Editing a minibinder against a Saccharothrix SUKH-4 immunity protein

The starting design is a 69-residue minibinder that lays its β-strands and loops against the target, a SUKH-4 immunity protein from a Saccharothrix toxin-antitoxin system. All structures and binding outcomes here come from computation, and none has been measured.

Target sequence: MMSHVTTMVPVLELPVAHCPFWPAELGVRYLVVPRAPSAGQVGAAAWALVAWAATDDRGTVVATNAAEAVELCLASGEQGEFAAGGLRVGTGDLVLDPGCCFGLDEWRAWVDIAAGGTADLGHDPGLLVEHLGEVVRLTEVDDDDEPAGRVVELPRAELRELLHEVRSDLLGFLDALGEWARRTVPAQADRFVAAVDRRLAISPAF

Starting binder sequence: KFKVKREYIEENGKEYVIITIYSESGKELEKKKMKFDDEKYVGKIAIIRFKDEEGEERSVLVKHKSKNQ

The two are predicted to dock like this:
Amino acid sequence: MMSHVTTMVPVLELPVAHCPFWPAELGVRYLVVPRAPSAGQVGAAAWALVAWAATDDRGTVVATNAAEAVELCLASGEQGEFAAGGLRVGTGDLVLDPGCCFGLDEWRAWVDIAAGGTADLGHDPGLLVEHLGEVVRLTEVDDDDEPAGRVVELPRAELRELLHEVRSDLLGFLDALGEWARRTVPAQADRFVAAVDRRLAISPAF
Amino acid sequence: KFKVKREYIEENGKEYVIITIYSESGKELEKKKMKFDDEKYVGKIAIIRFKDEEGEERSVLVKHKSKNQ
Repeated sequence: MMSHVTTMVPVLELPVAHCPFWPAELGVRYLVVPRAPSAGQVGAAAWALVAWAATDDRGTVVATNAAEAVELCLASGEQGEFAAGGLRVGTGDLVLDPGCCFGLDEWRAWVDIAAGGTADLGHDPGLLVEHLGEVVRLTEVDDDDEPAGRVVELPRAELRELLHEVRSDLLGFLDALGEWARRTVPAQADRFVAAVDRRLAISPAF
Repeated sequence: KFKVKREYIEENGKEYVIITIYSESGKELEKKKMKFDDEKYVGKIAIIRFKDEEGEERSVLVKHKSKNQ
């Protein structure tokens, strides 16, 4: 008899490019955002959040120092509110990473799924959500919504508590980011932390 | 330094963007077809991973643009 543990954790999709401004533990595609990250993990997460503004479409770093990189991120407005990644979900050894283009900034869409609804969870692959009694079935799909990969079934009743744990992970990360930012970009630290909190919708209760 | 080309197509009533990445010398390094929708995806970022001419893994962060730009 096997008992499968349901998992749900926030992840950031990391760029390959080396961070030239601060130490960052890169080398994986998805960084799990832990409640108590190491300094290298915070640096990697910060780079994931900043790099899209600090580089051009050709992969060239256009910022000249850490403060400028963060300022470019802060100045980008609506287009700076995206964080590639999302929620990694699974049972036992079988986990699904998020698809493209609906990032960690949209993680609260899962609250609707927990309540019996659906949400766009990205693509490449897409993720089809089906409610089958007390189970939420997630099927990796192609662009025609045809099965194209793995299937995971999650107990719906567990999802809301798991989402509160995700929020706790993100709150712990936000605290660690604050300490990091005061050391690394002191003039921007408060603004950067506030922007990350807002962009990832961390603080609001649900 | 890479060059990024965008081509918008329609197949069977569905929209896609084809992103092609070229080396500085003009060699095609990667071509990726992605689902596209102006209302949903403009401003979203795709991280495209590929190997450069020397075989090293690289990425570019491609911000989706309106097909009318």

On strands 4 and 5, binder Ile45 and Leu61 rest against the target's helical Trp52, with Phe82 and Ala51 alongside. Binder Arg49 and Ser59 hydrogen-bond to the target backbone at Leu14 and Val16. Elsewhere, the binder's Lys14, Lys32, Lys40 and Lys44 form salt bridges with the target's Asp144, Asp124, Asp120 and Glu106, respectively. Each candidate is made from the current lead, initially this design, and compared with it. All edits are to the binder.

1. With Y16K, the modelled interface improves. On strand 2, Tyr16 simply lies against target Asp143, whereas lysine keeps that contact and forms salt bridges with Asp143 and Asp144. Binder Asn12 also gains a hydrogen bond to Asp144, although binder Lys63 leaves target Trp52. A positive charge probably suits this acidic loop better than a neutral ring does. This candidate becomes the current lead.

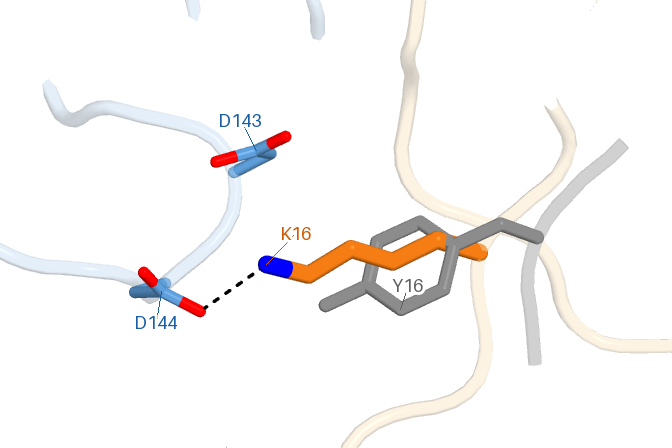
Y16K beside target Asp143 and Asp144, with the old side chain in gray, the new one in orange and target residues in blue. These views use one predicted model apiece and draw its polar contacts as dashes; the text goes by what most predictions agree on, which may be fewer bonds.

2. M34I ranks lower and is dropped. Either side chain at this strand 3 position touches target His123. Nearby, binder Asn12 loses its hold on target Asp144, while binder Lys14 gains a hydrogen bond to that residue's backbone. The branched isoleucine may fit less easily than flexible methionine, but the contacts give no clear cause.

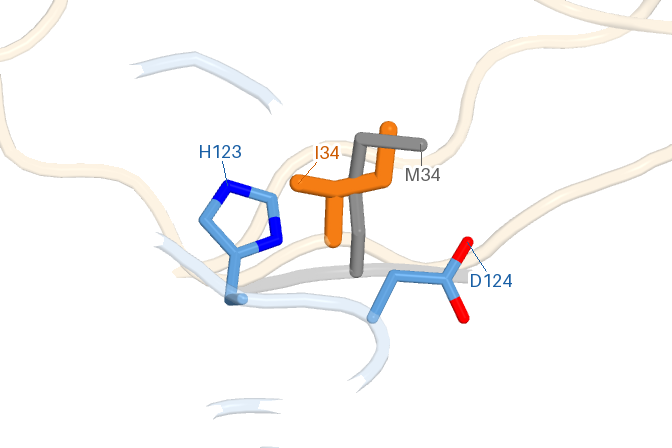
M34I with target His123 and Asp124.

3. G43A is predicted to destabilize the complex severely, so glycine stays. Neither residue makes a lasting target contact from this strand 4 position, and the only interaction lost is a hydrogen bond from binder Tyr41 to target Asp120. That seems too little to explain the penalty. Glycine may permit a backbone shape or close fit that even a methyl group disturbs.

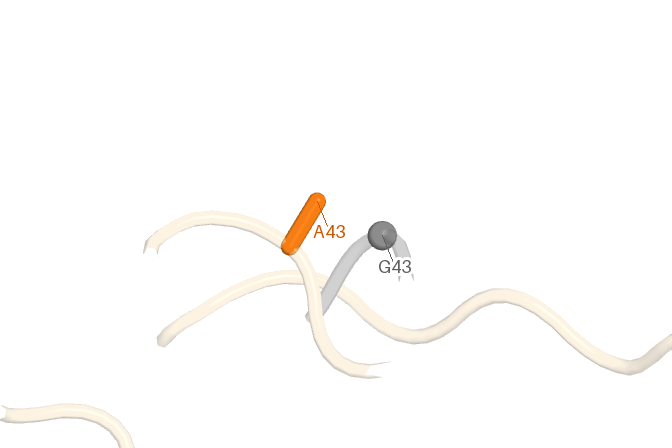
G43A, with no target residue near enough to be drawn.

4. The modelled interface deteriorates with K35N, which is set aside. From strand 3, Lys35 reaches along target His123 and Asp143 and forms a salt bridge with Asp145. The shorter, neutral asparagine only grazes these residues, and binder Asn12 and Lys14 lose contact with target Asp144. Both the reach and the charge of lysine appear useful here.

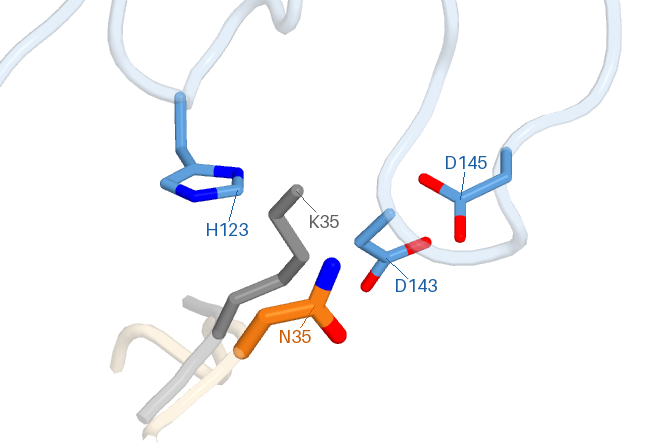
K35N near target His123, Asp143 and Asp145.

5. E11K/R58F leaves the ranking essentially unchanged, and the current lead stands. On strand 1, Glu11 sits near the like-charged target Asp144. Lysine removes that pairing but hardly engages the aspartate. On strand 5, binder position 58 only brushes target Val16 as either arginine or phenylalanine. Binder Lys33 gains a salt bridge to target Asp143 while binder Asn12 releases Asp144, so small gains and losses may cancel.

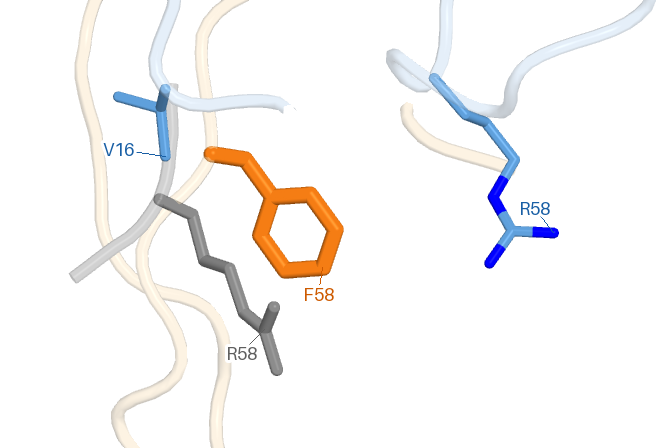
The binder's R58F edit with the target's Val16 and Arg58.

6. R49Y is predicted to stabilize the complex. On strand 4, Arg49 hydrogen-bonds to the backbone of target Leu14 but places its positive charge beside target Arg29. Tyrosine retains the backbone bond, adds a hydrogen bond to target Glu13, and nestles against Glu13, Val16 and Arg29. The gain plausibly combines relief of repulsion with the fit of a ring that carries a polar tip. The current lead now holds Y16K/R49Y.

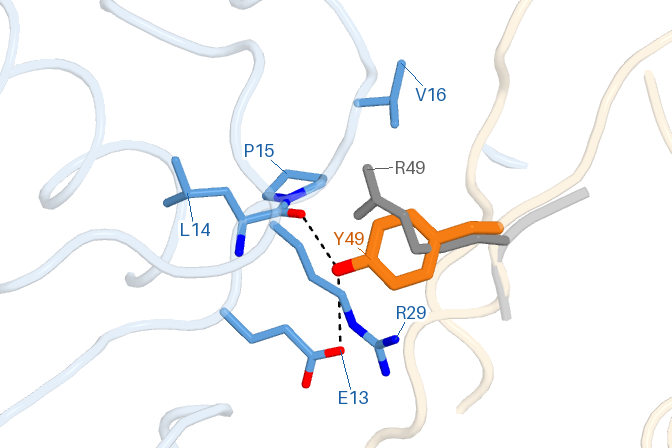
R49Y among target Glu13, Leu14, Pro15, Val16 and Arg29.

7. K40R/L61F ranks about level with the current lead and is not adopted. At loop position 40, arginine preserves the salt bridge that lysine makes with target Asp120. On strand 5, Phe61 covers target Ala51 and Trp52 as leucine does and extends to Pro15. Each edit conserves the chemistry of its site, which may be why little changes.

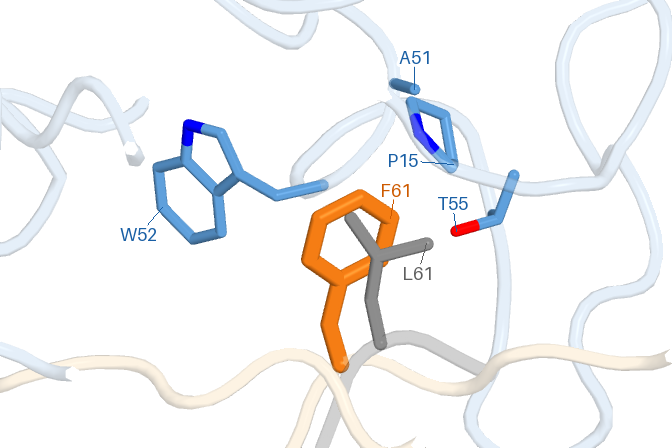
L61F with target Pro15, Ala51, Trp52 and Thr55.

8. After K33L the modelled interface deteriorates, and the edit is discarded. This strand 3 position has only a glancing contact with target Asp143 before and after. Around it, however, binder Lys16 loses its salt bridge to Asp143 and binder Asn12 draws back from Asp144. The effect may be indirect, through less positive charge near the acidic loop or a shift in neighbouring side chains.

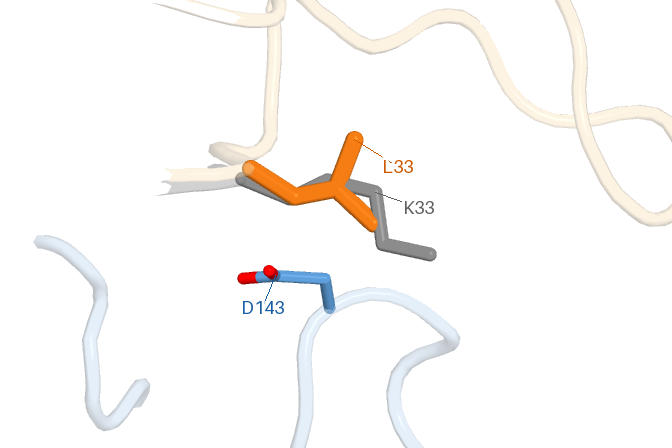
K33L beside target Asp143.

9. L61F on its own is predicted to leave stability about the same, so leucine remains. The ring again adds target Pro15 to the contacts with Ala51 and Trp52, while binder Tyr41 parts from target Cys101. This hydrophobic site seems to accept a larger side chain without rewarding it. Read with candidate 7, the result also suggests that K40R is roughly neutral.

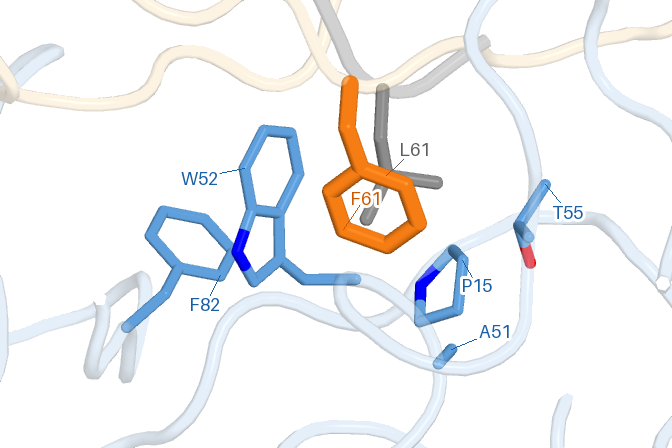
L61F near target Pro15, Ala51, Trp52, Thr55 and Phe82.

10. I45V/Y49D ranks far lower, and neither strand 4 edit is kept. Val45, though smaller than isoleucine, still meets target Trp52 and Phe82. Asp49 forms a salt bridge with target Arg29 but gives up tyrosine's hydrogen bonds to Glu13 and Leu14, along with its close fit against Val16. The contacts point to position 49 as the likelier cause, although the paired edits cannot be separated.

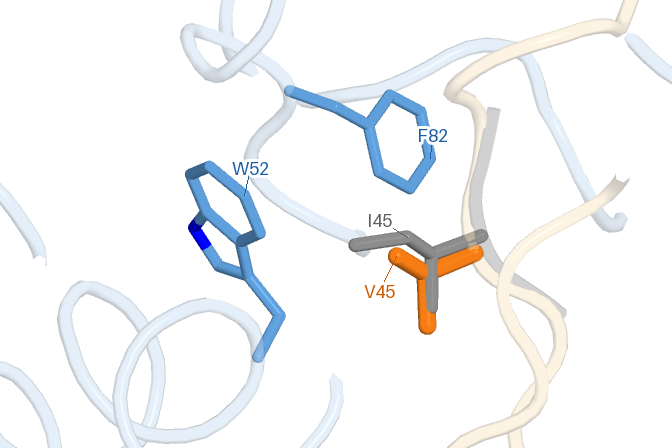
I45V against target Trp52 and Phe82.

11. Y41D/K63L ranks higher. In a binder loop, Tyr41 leans on target Cys101 and His123, whereas aspartate leaves Cys101 and hydrogen-bonds to His123. On strand 5, Lys63 scarcely reaches target Asp57 and Gln79, while leucine settles against Gln79. Binder Met34 also moves from target His123 to Asp124, which loses its salt bridge with binder Lys32. The new hydrogen bond and the closer fit could each contribute, and neither edit can take sole credit. Both join Y16K/R49Y in the current lead.

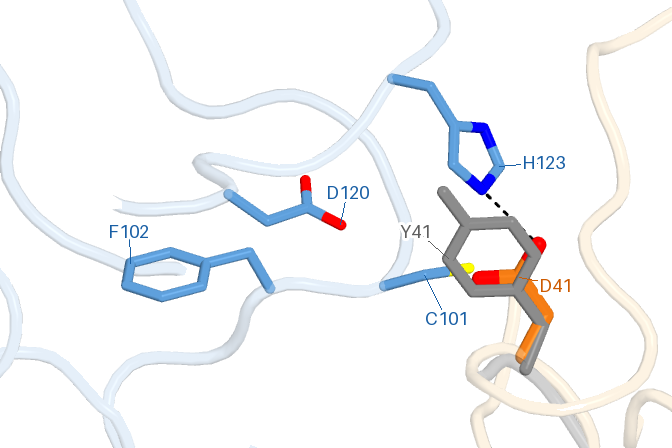
Y41D with target Cys101, Phe102, Asp120 and His123.

12. The modelled interface holds steady with K1G, which is not carried forward. At the binder's N-terminus, lysine only skims target Arg58 and Thr60, and glycine stays loosely near Arg58. This side chain apparently contributes little. Binder Leu63 also slips off target Gln79 without an evident cost.

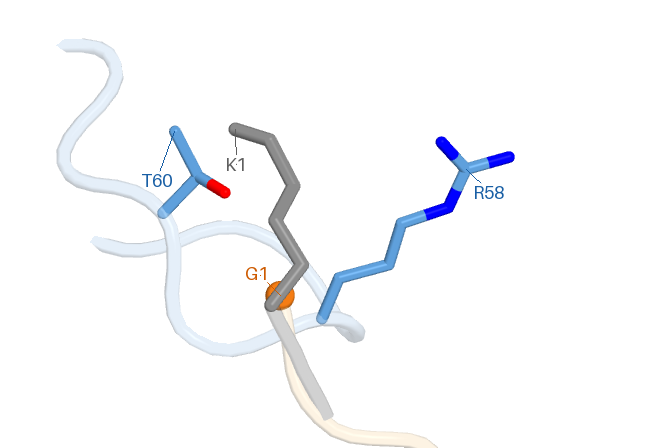
K1G near target Arg58 and Thr60.

13. L63A makes no appreciable difference to the ranking, and the current lead keeps leucine. Alanine exchanges the contact with target Gln79 for one with Trp52, and binder Lys65 gains a salt bridge to target Asp57. Leucine's bulk therefore seems dispensable. This does not prove that Y41D drove the gain in candidate 11, since removing Lys63 may itself have helped.

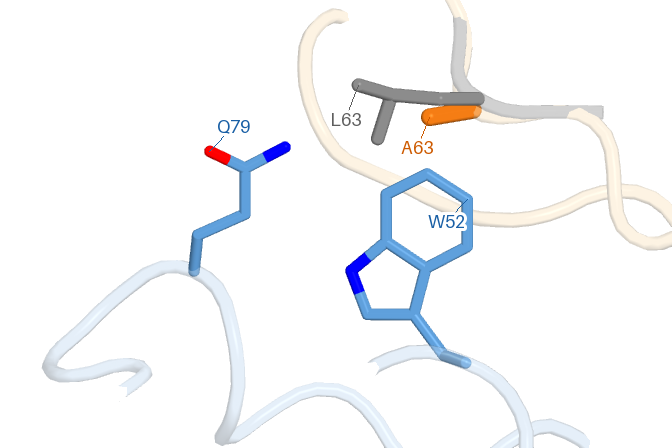
L63A with target Trp52 and Gln79.

14. F2K/E57V is predicted to destabilize the complex and is passed over. In the N-terminal loop, Phe2 lies loosely by target Arg58, and lysine presses closer, bringing positive charges together. On strand 5, position 57 stays at the fringe of target Val16 as either glutamate or valine. Binder Asp41 loses its snug contact with target His123, although binder Lys44 and Ile47 gain contacts with target Cys101 and Ala84. Repulsion may contribute, but the loss cannot be assigned to one edit.

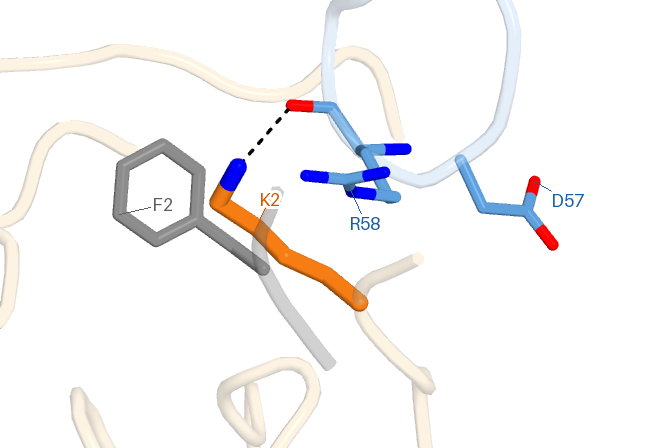
F2K beside target Asp57 and Arg58.

15. With A46S, predicted stability is much as before, and alanine is retained. This strand 4 residue makes only slight contact with target Cys100, and serine brushes Cys101 too without forming a hydrogen bond to either. The salt bridge from binder Lys32 to target Asp124 returns, yet brings no net benefit. Either small side chain seems acceptable.

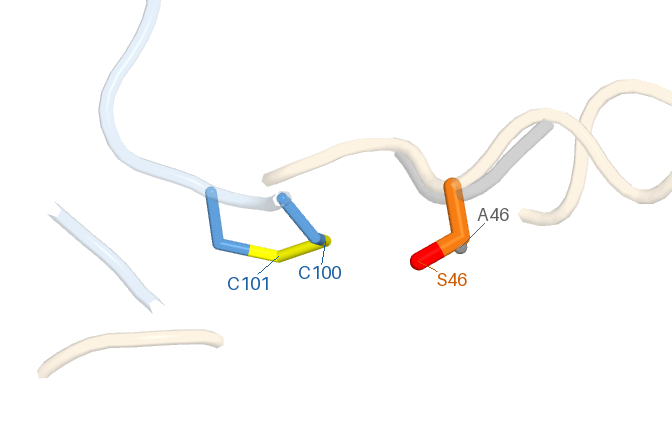
A46S near target Cys100 and Cys101.

16. G43S ranks lower, leaving the current lead in place. Glycine and serine are both only marginally in contact with target Gln79, but with serine, binder Asp41 and Leu63 loosen from target His123 and Gln79. Since alanine also fared poorly here in an earlier lead, the likeliest reading is that a side chain at position 43 disturbs how the neighbouring residues sit.

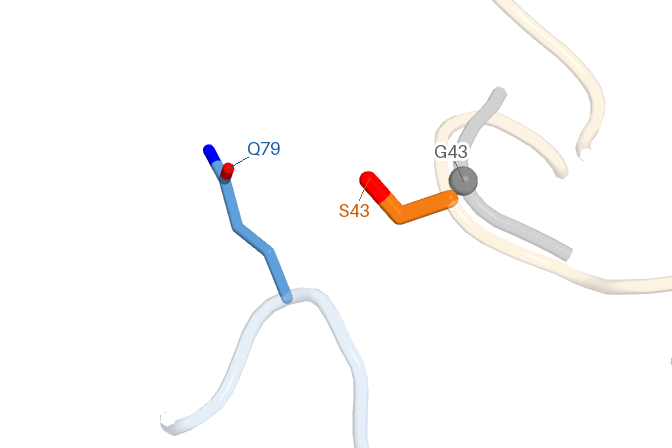
G43S beside target Gln79.

17. The modelled interface deteriorates sharply with K40D/Y49Q, and the pair is not taken up. Asp40 replaces the salt bridge to target Asp120 with a meeting of negative charges. Gln49 still touches target Val16 but loses tyrosine's hydrogen bonds to Glu13 and Leu14 and its contact with Arg29. Binder Asp41 also eases away from target His123. Both edits remove favorable-looking interactions, so either or both could account for the drop.

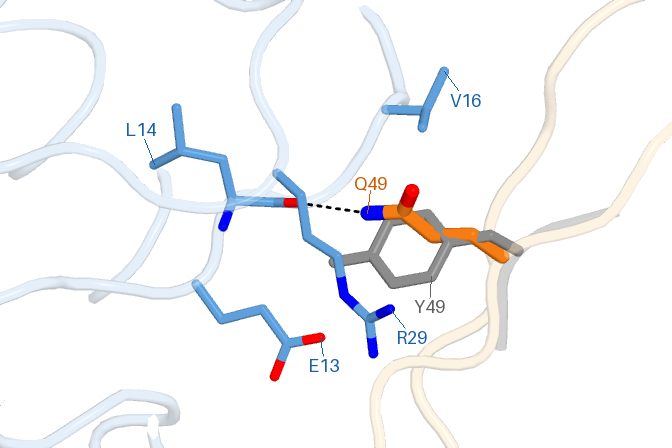
Y49Q among target Glu13, Leu14, Val16 and Arg29.

The best design overall is candidate 11, carrying Y16K/Y41D/R49Y/K63L. It ranks far higher than the starting design, and its interface is predicted with confidence.

Final binder sequence: KFKVKREYIEENGKEKVIITIYSESGKELEKKKMKFDDEKDVGKIAIIYFKDEEGEERSVLVLHKSKNQ

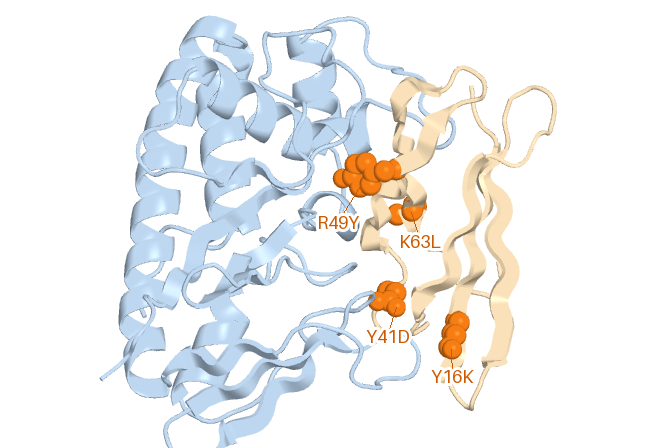
The whole final complex, with the target in pale blue, the binder in pale orange and side chains that differ from the start as orange spheres.

The predictions favor a binder that meets the target's Asp143–Asp145 loop with long, positive side chains. Lysine at binder positions 16 and 35 has the most direct support, with Lys14 beside them and Lys33 apparently helping indirectly. Binder Lys40 and Lys44 extend the charge pairing to target Asp120 and Glu106, and arginine also seems to serve at position 40.

Away from these charges, the predictions favor tyrosine at binder position 49, where it can fit against target Val16 and Arg29 and hydrogen-bond to Glu13 and Leu14. Hydrophobic residues at binder positions 45 and 61 cover target Trp52 and its neighbours, with leucine or phenylalanine equally suitable at 61. Binder Asp41 offers a hydrogen bond to target His123, though its benefit is seen only together with K63L, and position 63 accepts leucine or alanine.

The modelled outcomes argue against adding a side chain at binder Gly43, replacing Met34 with isoleucine, or neutralizing Lys33 or Lys35. With less certainty, because the edits came in pairs, they also disfavor an acidic residue facing target Asp120 and a smaller polar residue in place of binder Tyr49.